The target is a DUF721 domain-containing protein from Candidatus Cloacimonadota, and the sequence used may cover only one of its domains. Its site was a largely helical surface, rich in aliphatic and aromatic side chains and bordered by a loop and a stretch of strand.

Target sequence: MESFILAMAFSSFSRLSENLIYRLGGDKYRSFIHIYLSWSKIVGEILASQSHPVKVENGVLFVAVQNNTWMQELILIKDDIIAKYKSIYEEEIADIVFLISSPKRKCKRRK

The starting design was a 70-residue minibinder with two helices: HNEEEEEEEEERFMRKLRKLLHLIKKIKKLIKKIFEIMEKGGGDEESFREIIRLLEEIRHLFSQIEEIAQ

Predicted complex (target, then binder):
């Protein structure tokens, strides 16, 4: 009984929350939300804990990354990421640009 | 200009999206906690009061979600 109730609660809430997330974005952000929610499944939990998509502009996915070490790791698998978005999620991404996470993304941090 | 307005819109959207996802994660965690309490002991007054408290917290989080989603 408890296992069934838990499964029902998670399933119902998961469906409602997904619908709510897509309503937040409307048609304008629908593709981006799909890309955002798929990120952790494509790059894995470790890389997703250190990075996240921020926007899609003219077919280019912009991804914020915590530091240069994680950025180098993501660059090495960039083409694999693009291929997986196309083959698994039917999202066409021409390129990925990685940015160091900052309120003013346009300025690179000096360390 | 439209570029500055677009950047502000994107930042607002990203804040809402991240907050929404954070609230969803909290609710899932609270639901799990409720069922752990039910499995552990469920029938006593202390467990019942804790479950009610967690349900109220979930309702509060839903209120915040409604505010975001409009």
């Amino acid at each position: 009984m408890e296992s069934f109730i838990l499964a029902m609660a998670f399933s119902s809430f998961s469906r409602l929350s997904e619908n709510l997330i897509y309503r937040l974005g409307g048609d304008k952000y629908r593709s981006f939300i799909h890309i955002y929610l798929s990120w952790s499944k494509i790059v894995g939990e470790i890389l997703a804990s250190q990075s996240h998509p921020v926007k899609v502009e003219n077919g280019v996915l912009f991804v914020a990354v915590q530091n240069n070490t994680w950025m180098q790791e993501l660059i090495l698998i960039k083409d694999d990421i693009i291929a997986k978005y196309k083959s698994i999620y039917e999202e066409e991404i021409a390129d990925i640009v990685f940015l160091i996470s900052s309120p003013k993304r346009k300025c690179k941090r000096r360390k | 200009h439209n570029e500055e307005e677009e950047e502000e819109e994107e930042e607002r959207f990203m804040r809402k999206l991240r907050k929404l996802l954070h609230l969803i994660k909290k609710i899932k965690k609270l639901i799990k906690k409720i069922f752990e309490i039910m499995e552990k002991g469920g029938g006593d007054e202390e467990s019942f009061r804790e479950i009610i408290r967690l349900l109220e917290e979930i309702r509060h989080l839903f209120s915040q979600i409604e505010e975001i989603a409009q």

All structures and outcomes here were computed, so each statement about binding is a prediction drawn from a modeled interface and not a measurement. The starting design, which could not be placed on the target with confidence, served as the current lead until another design outranked it.

With E66->D in the binder's second helix, the design was expected to bind about as well as the start. The mutation shortened the side chain and kept its charge. Neither version docked reliably, and the lead stood.

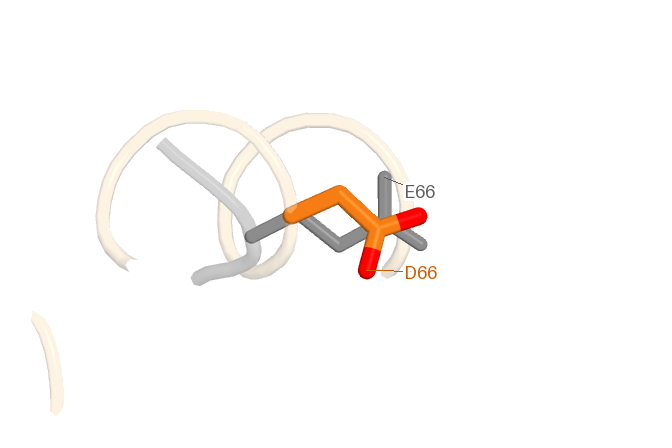
The binder's E66->D, with no target residue near enough to draw; close-ups show old side chains in gray, new ones in orange and target residues in blue. These views use one predicted model apiece and draw its polar contacts as dashes; the description keeps to bonds found in a majority of the models.

The pair L20->K/L21->F was expected to give a weaker binder. It replaced neighboring leucines in the first helix with a charged group and an aromatic ring, but without a dependable pose, contacts could not explain the result.

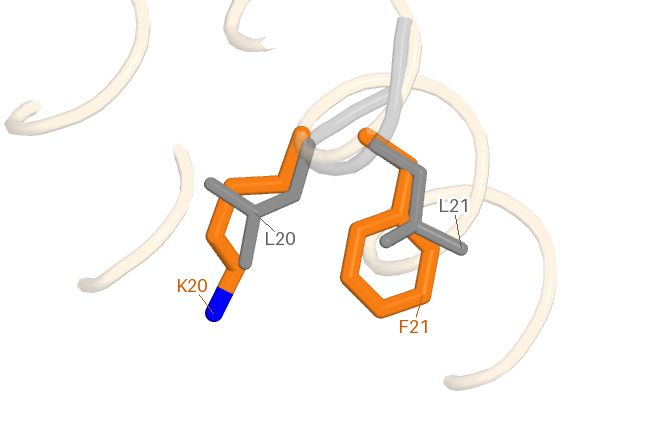
L20->K/L21->F, with the old binder laid onto the new pose and no target residue within drawing range.

I24->R, which put a long, positive side chain in place of a hydrophobic one in the first helix, was also expected to weaken binding. The binder's placement remained uncertain.

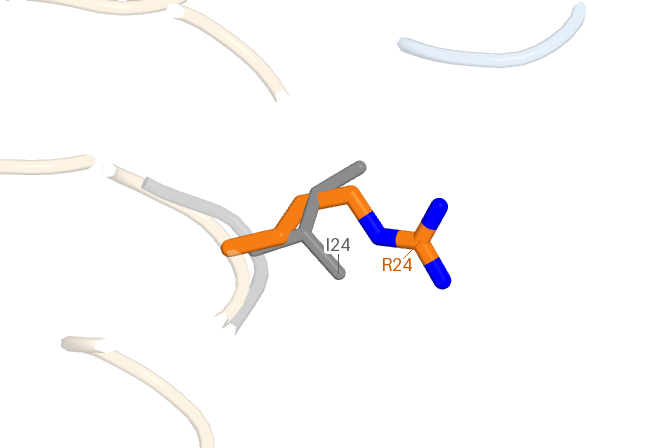
I24->R, with the old binder laid onto the new pose and no target residue close enough to show.

A weaker binder was likewise predicted for A69->R, near the end of the second helix. Arginine added bulk and charge, but no trustworthy interface emerged to show why that was unfavorable.

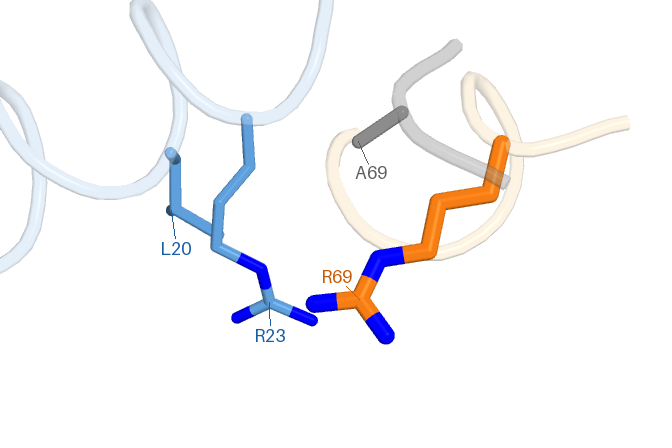
A69->R beside target L20 and R23.

The design carrying I24->K/K32->I was expected to be a weaker binder too. It exchanged a hydrophobic and a charged residue along the first helix. Docking was still unresolved, and neither mutation could be blamed individually.

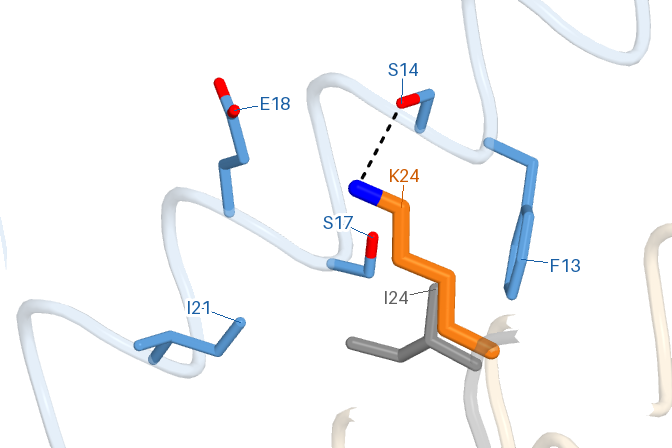
I24->K with target F13, S14, S17, E18 and I21.

L21->S left expected binding essentially unchanged. Trading leucine for a small polar side chain produced no reliable pose, so the starting design remained the current lead.

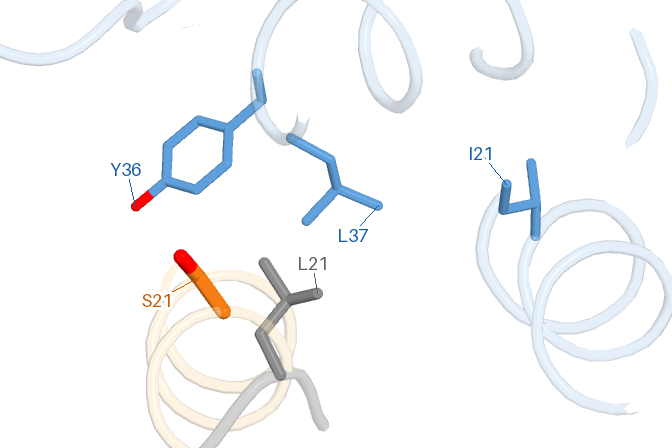
L21->S near target I21, Y36 and L37.

I24->L was expected to make a stronger binder. The design now docked convincingly, with the new leucine resting against target F13, S17 and I21. This mostly nonpolar patch offered a plausible reason why arginine and lysine had not helped. Isoleucine is just as hydrophobic as leucine, so shape probably mattered as well: leucine branches farther from the backbone and sits more readily in a helix. This design became the current lead.

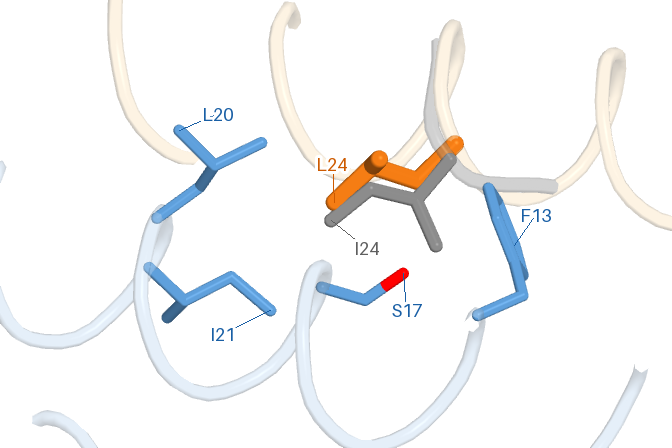
I24->L against target F13, S17, L20 and I21.

With M14->Y in the first helix, the expectation was a weaker binder. Methionine had lain against target F32, Y36 and V54, whereas the tyrosine design could not be placed reliably. A rigid ring may have been harder to accommodate than a flexible chain in this version of the interface.

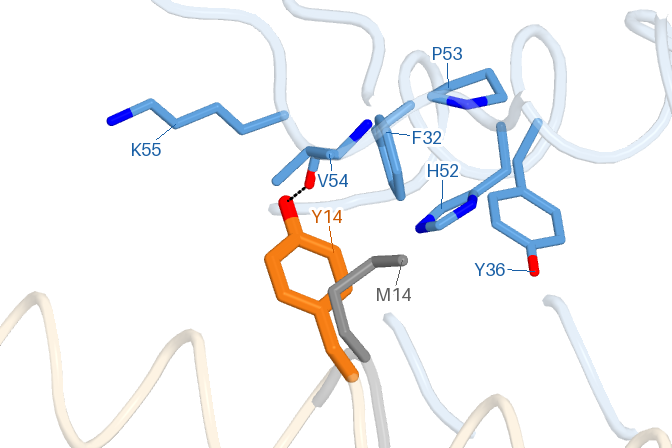
M14->Y among target F32, Y36, H52, P53, V54 and K55.

The neighboring mutation F13->W was also expected to weaken binding. The binder's phenylalanine had nestled among target L24, G25, Y29, F32 and I33, and with tryptophan the pose became uncertain. The larger indole probably did not fit so enclosed a space.

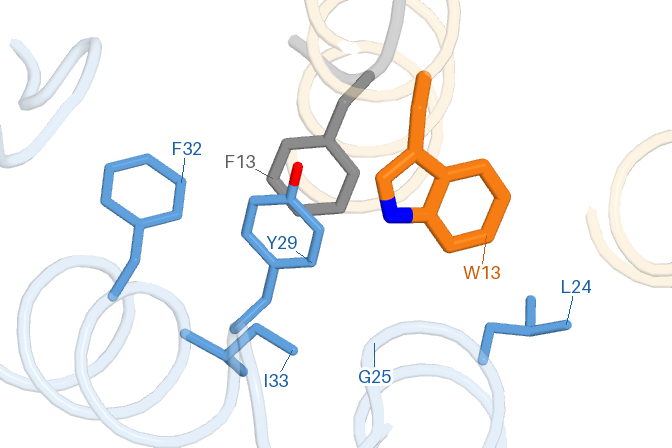
F13->W surrounded by target L24, G25, Y29, F32 and I33.

L17->F gave a design expected to be a stronger binder. Leucine had touched target L24 and Y36; phenylalanine kept Y36 and reached I21 and F32 in place of L24. Elsewhere, binder M14 lost target V54, and binder R18 lost its hydrogen bond to target Y36. Packing a ring between aromatic neighbors apparently outweighed those losses, and F17 was carried forward.

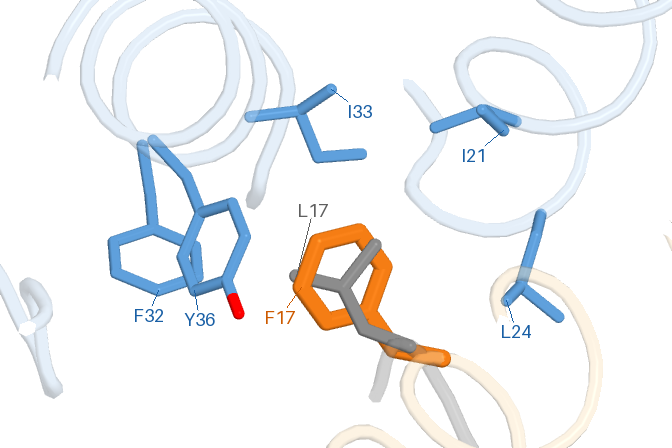
L17->F with target I21, L24, F32, I33 and Y36.

L24->F was expected to bind more weakly than the current lead. The ring retained leucine's partners and added target L20, while binder M38 reached target L6. However, binder L20, K32 and F35 lost their contacts with target L24, F10 and A9, respectively. The extra bulk seemed to disturb packing along the helix.

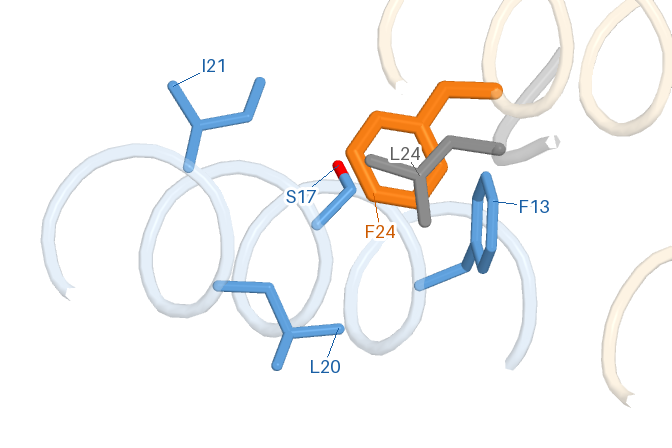
L24->F against target F13, S17, L20 and I21.

The charge reversal K26->E made little difference to expected binding. Neither side chain at this first-helix position engaged the target consistently. Binder F35 lost contact with target A9, while binder E10 no longer lay close to the like-charged target E57. The lead was retained.

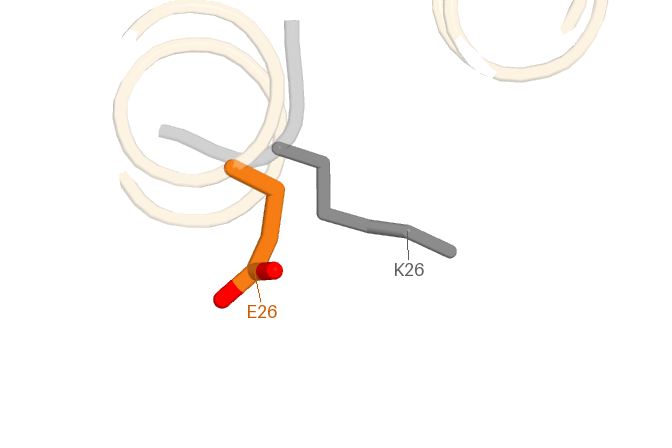
K26->E, with no target residue near enough to draw.

E9->M/F13->P was expected to be a far weaker binder. It removed both the salt bridge from binder E9 to target K28 and the enclosed phenylalanine, and no reliable pose survived. Proline also lacks the backbone NH needed for helical hydrogen bonding. Any of these could have contributed, since the mutations were not tested separately.

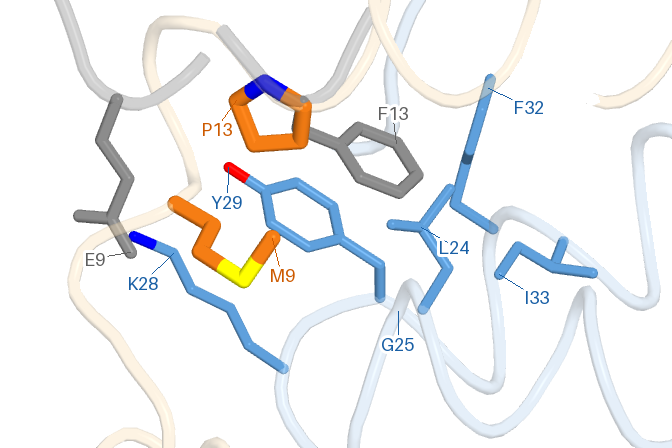
E9->M/F13->P laid onto the earlier pose, with target L24, G25, K28, Y29, F32 and I33.

For M14->Y/I68->L, the prediction was a stronger binder. In the current lead, M14 touched only target F32. Tyrosine added target Y29 and K55, along with a hydrogen bond to the backbone of V56 in the strand. In the second helix, I68 had merely grazed target L24, and L68 made no lasting contact. The same tyrosine had been unfavorable earlier, so its value apparently depended on binder F17, L68 or both. The two mutations were kept.

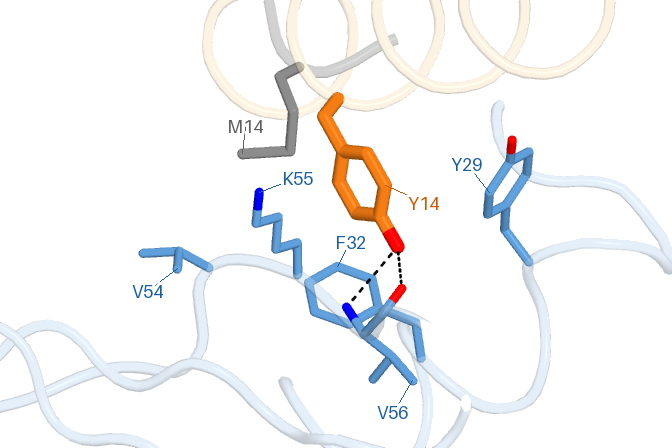
M14->Y with target Y29, F32, V54, K55 and V56.

K28->R/A69->L was expected to strengthen binding further, and became the current lead. Arginine lay against target F10 and F13, as lysine had, and its flat guanidinium group may have suited those rings. Leucine reached target L24, where alanine had made no steady contact. A nonpolar partner there was consistent with the earlier result for arginine at position 69, although neither mutation could be credited alone.

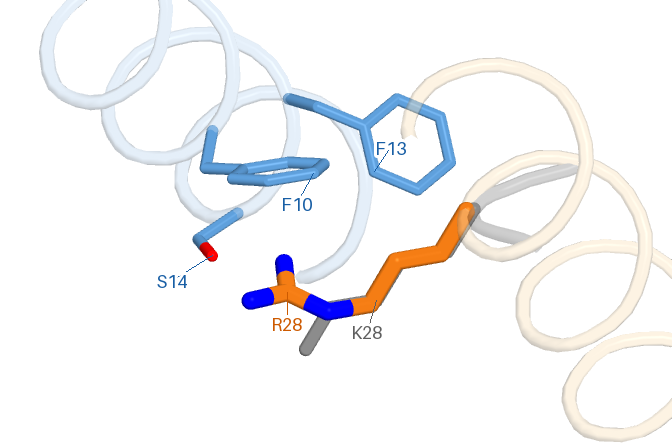
K28->R beside target F10, F13 and S14.

With R18->Y, the design was expected to be neither a stronger nor a weaker binder. Arginine had only brushed target H52, whereas tyrosine hydrogen-bonded to the backbone of target P53 and V54, and binder F17 gained target I33. These additions brought no clear benefit, perhaps because hydrogen bonds at an exposed edge compete with water. R18 stayed.

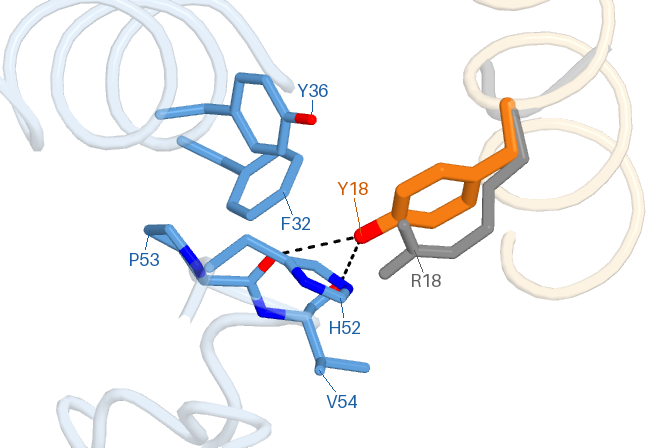
R18->Y near target F32, Y36, H52, P53 and V54.

R28->P also left expected binding about level. Proline kept target F13 but lost F10. Binder I31, K32 and F35 lost target F13, F10 and A9, respectively, while binder L69 gained target L20. The contacts did not explain why a mid-helix proline was tolerated, and it was not adopted.

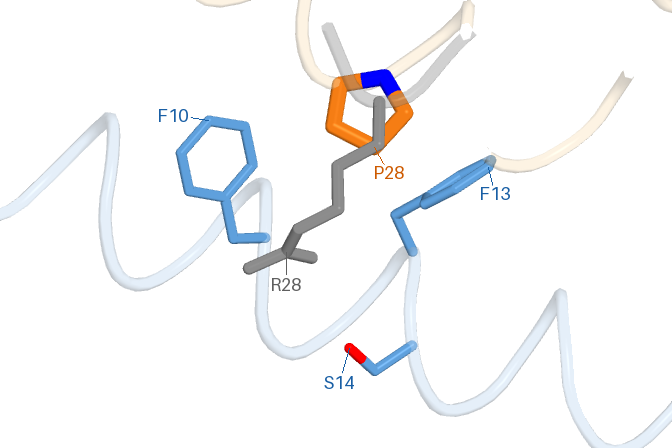
R28->P beside target F10, F13 and S14.

A stronger binder was expected from E10->D. Glutamate had rested on target Y29 while lying close to the negative charge of target E57. The shorter aspartate avoided that pairing, kept the Y29 contact, hydrogen-bonded to it and formed a salt bridge with target K28. Binder E6 and E9 also gained salt bridges to that lysine, although binder Y14 lost target Y29. The shorter reach seemed to position the charge better against the loop, and this design became the current lead.

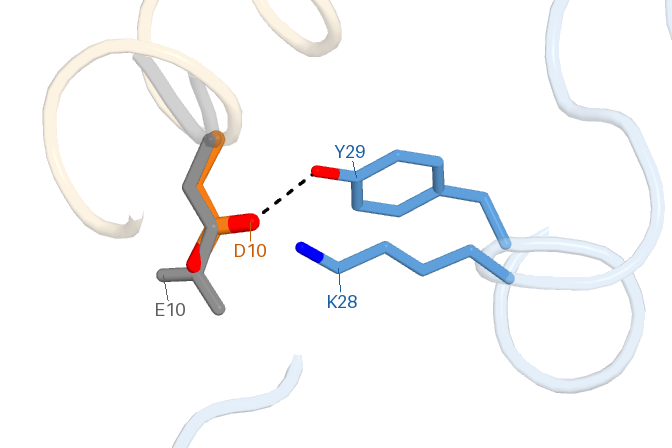
E10->D with target K28 and Y29.

D10->E/I31->M was expected to be a weaker binder. The restored glutamate scarcely reached target Y29 and lost aspartate's salt bridge and hydrogen bond, while binder E9 stopped packing against target K28. Methionine kept isoleucine's contacts with target F10 and F13 and added A9. Binder Y14 regained target Y29, and binder F35 exchanged target I5 for F10. Given the previous design, losing aspartate was the likelier cause, but methionine's own effect remained unknown.

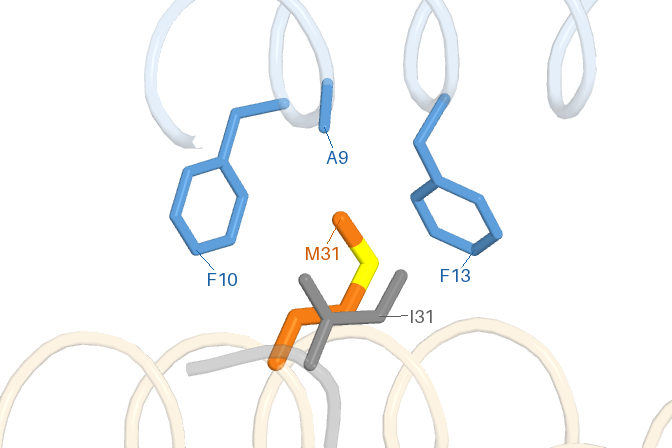
I31->M against target A9, F10 and F13.

The best design overall carried E10->D/M14->Y/L17->F/I24->L/K28->R/I68->L/A69->L. It had a confidently modeled interface and was expected to be a far stronger binder than the start.

Final sequence: HNEEEEEEEDERFYRKFRKLLHLLKKIRKLIKKIFEIMEKGGGDEESFREIIRLLEEIRHLFSQIEELLQ

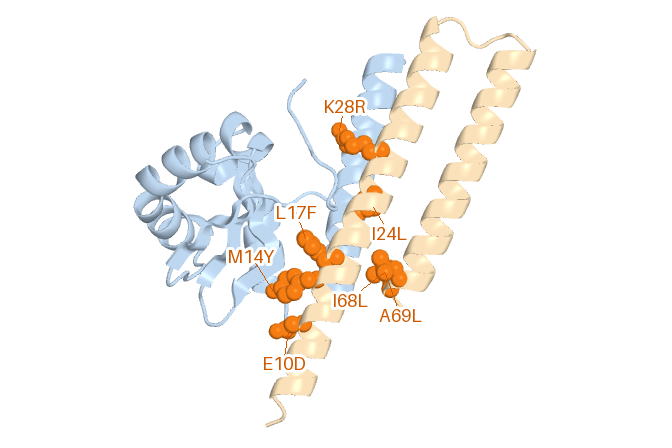
The final complex, with the target in pale blue, the binder in pale orange and side chains that differ from the start as orange spheres.

The predictions favored a binder that laid a long hydrophobic helix face across this target. Phenylalanines at binder positions 13 and 17 met the aromatic region around target F32, and leucine at 24 fitted against target F13, S17 and I21. Binder L20, L21, I27, I31 and F35 extended that face, with R28 and K32 lying against target F10. The second helix added nonpolar contacts from F62 and L69 to target L16 and L24.

At the edge, the predictions favored polar groups of suitable reach: aspartate at binder position 10, supported by E6 and E9, for target K28, and tyrosine at 14 for the backbone of target V56, though only alongside other mutations. They disfavored tryptophan at binder position 13, proline there combined with loss of E9, positive charge or an aromatic ring at 24, and arginine at 69. Additional contacts alone did not ensure stronger predicted binding, and side chains fared best when they appeared to fit without unsettling the rest of the helix.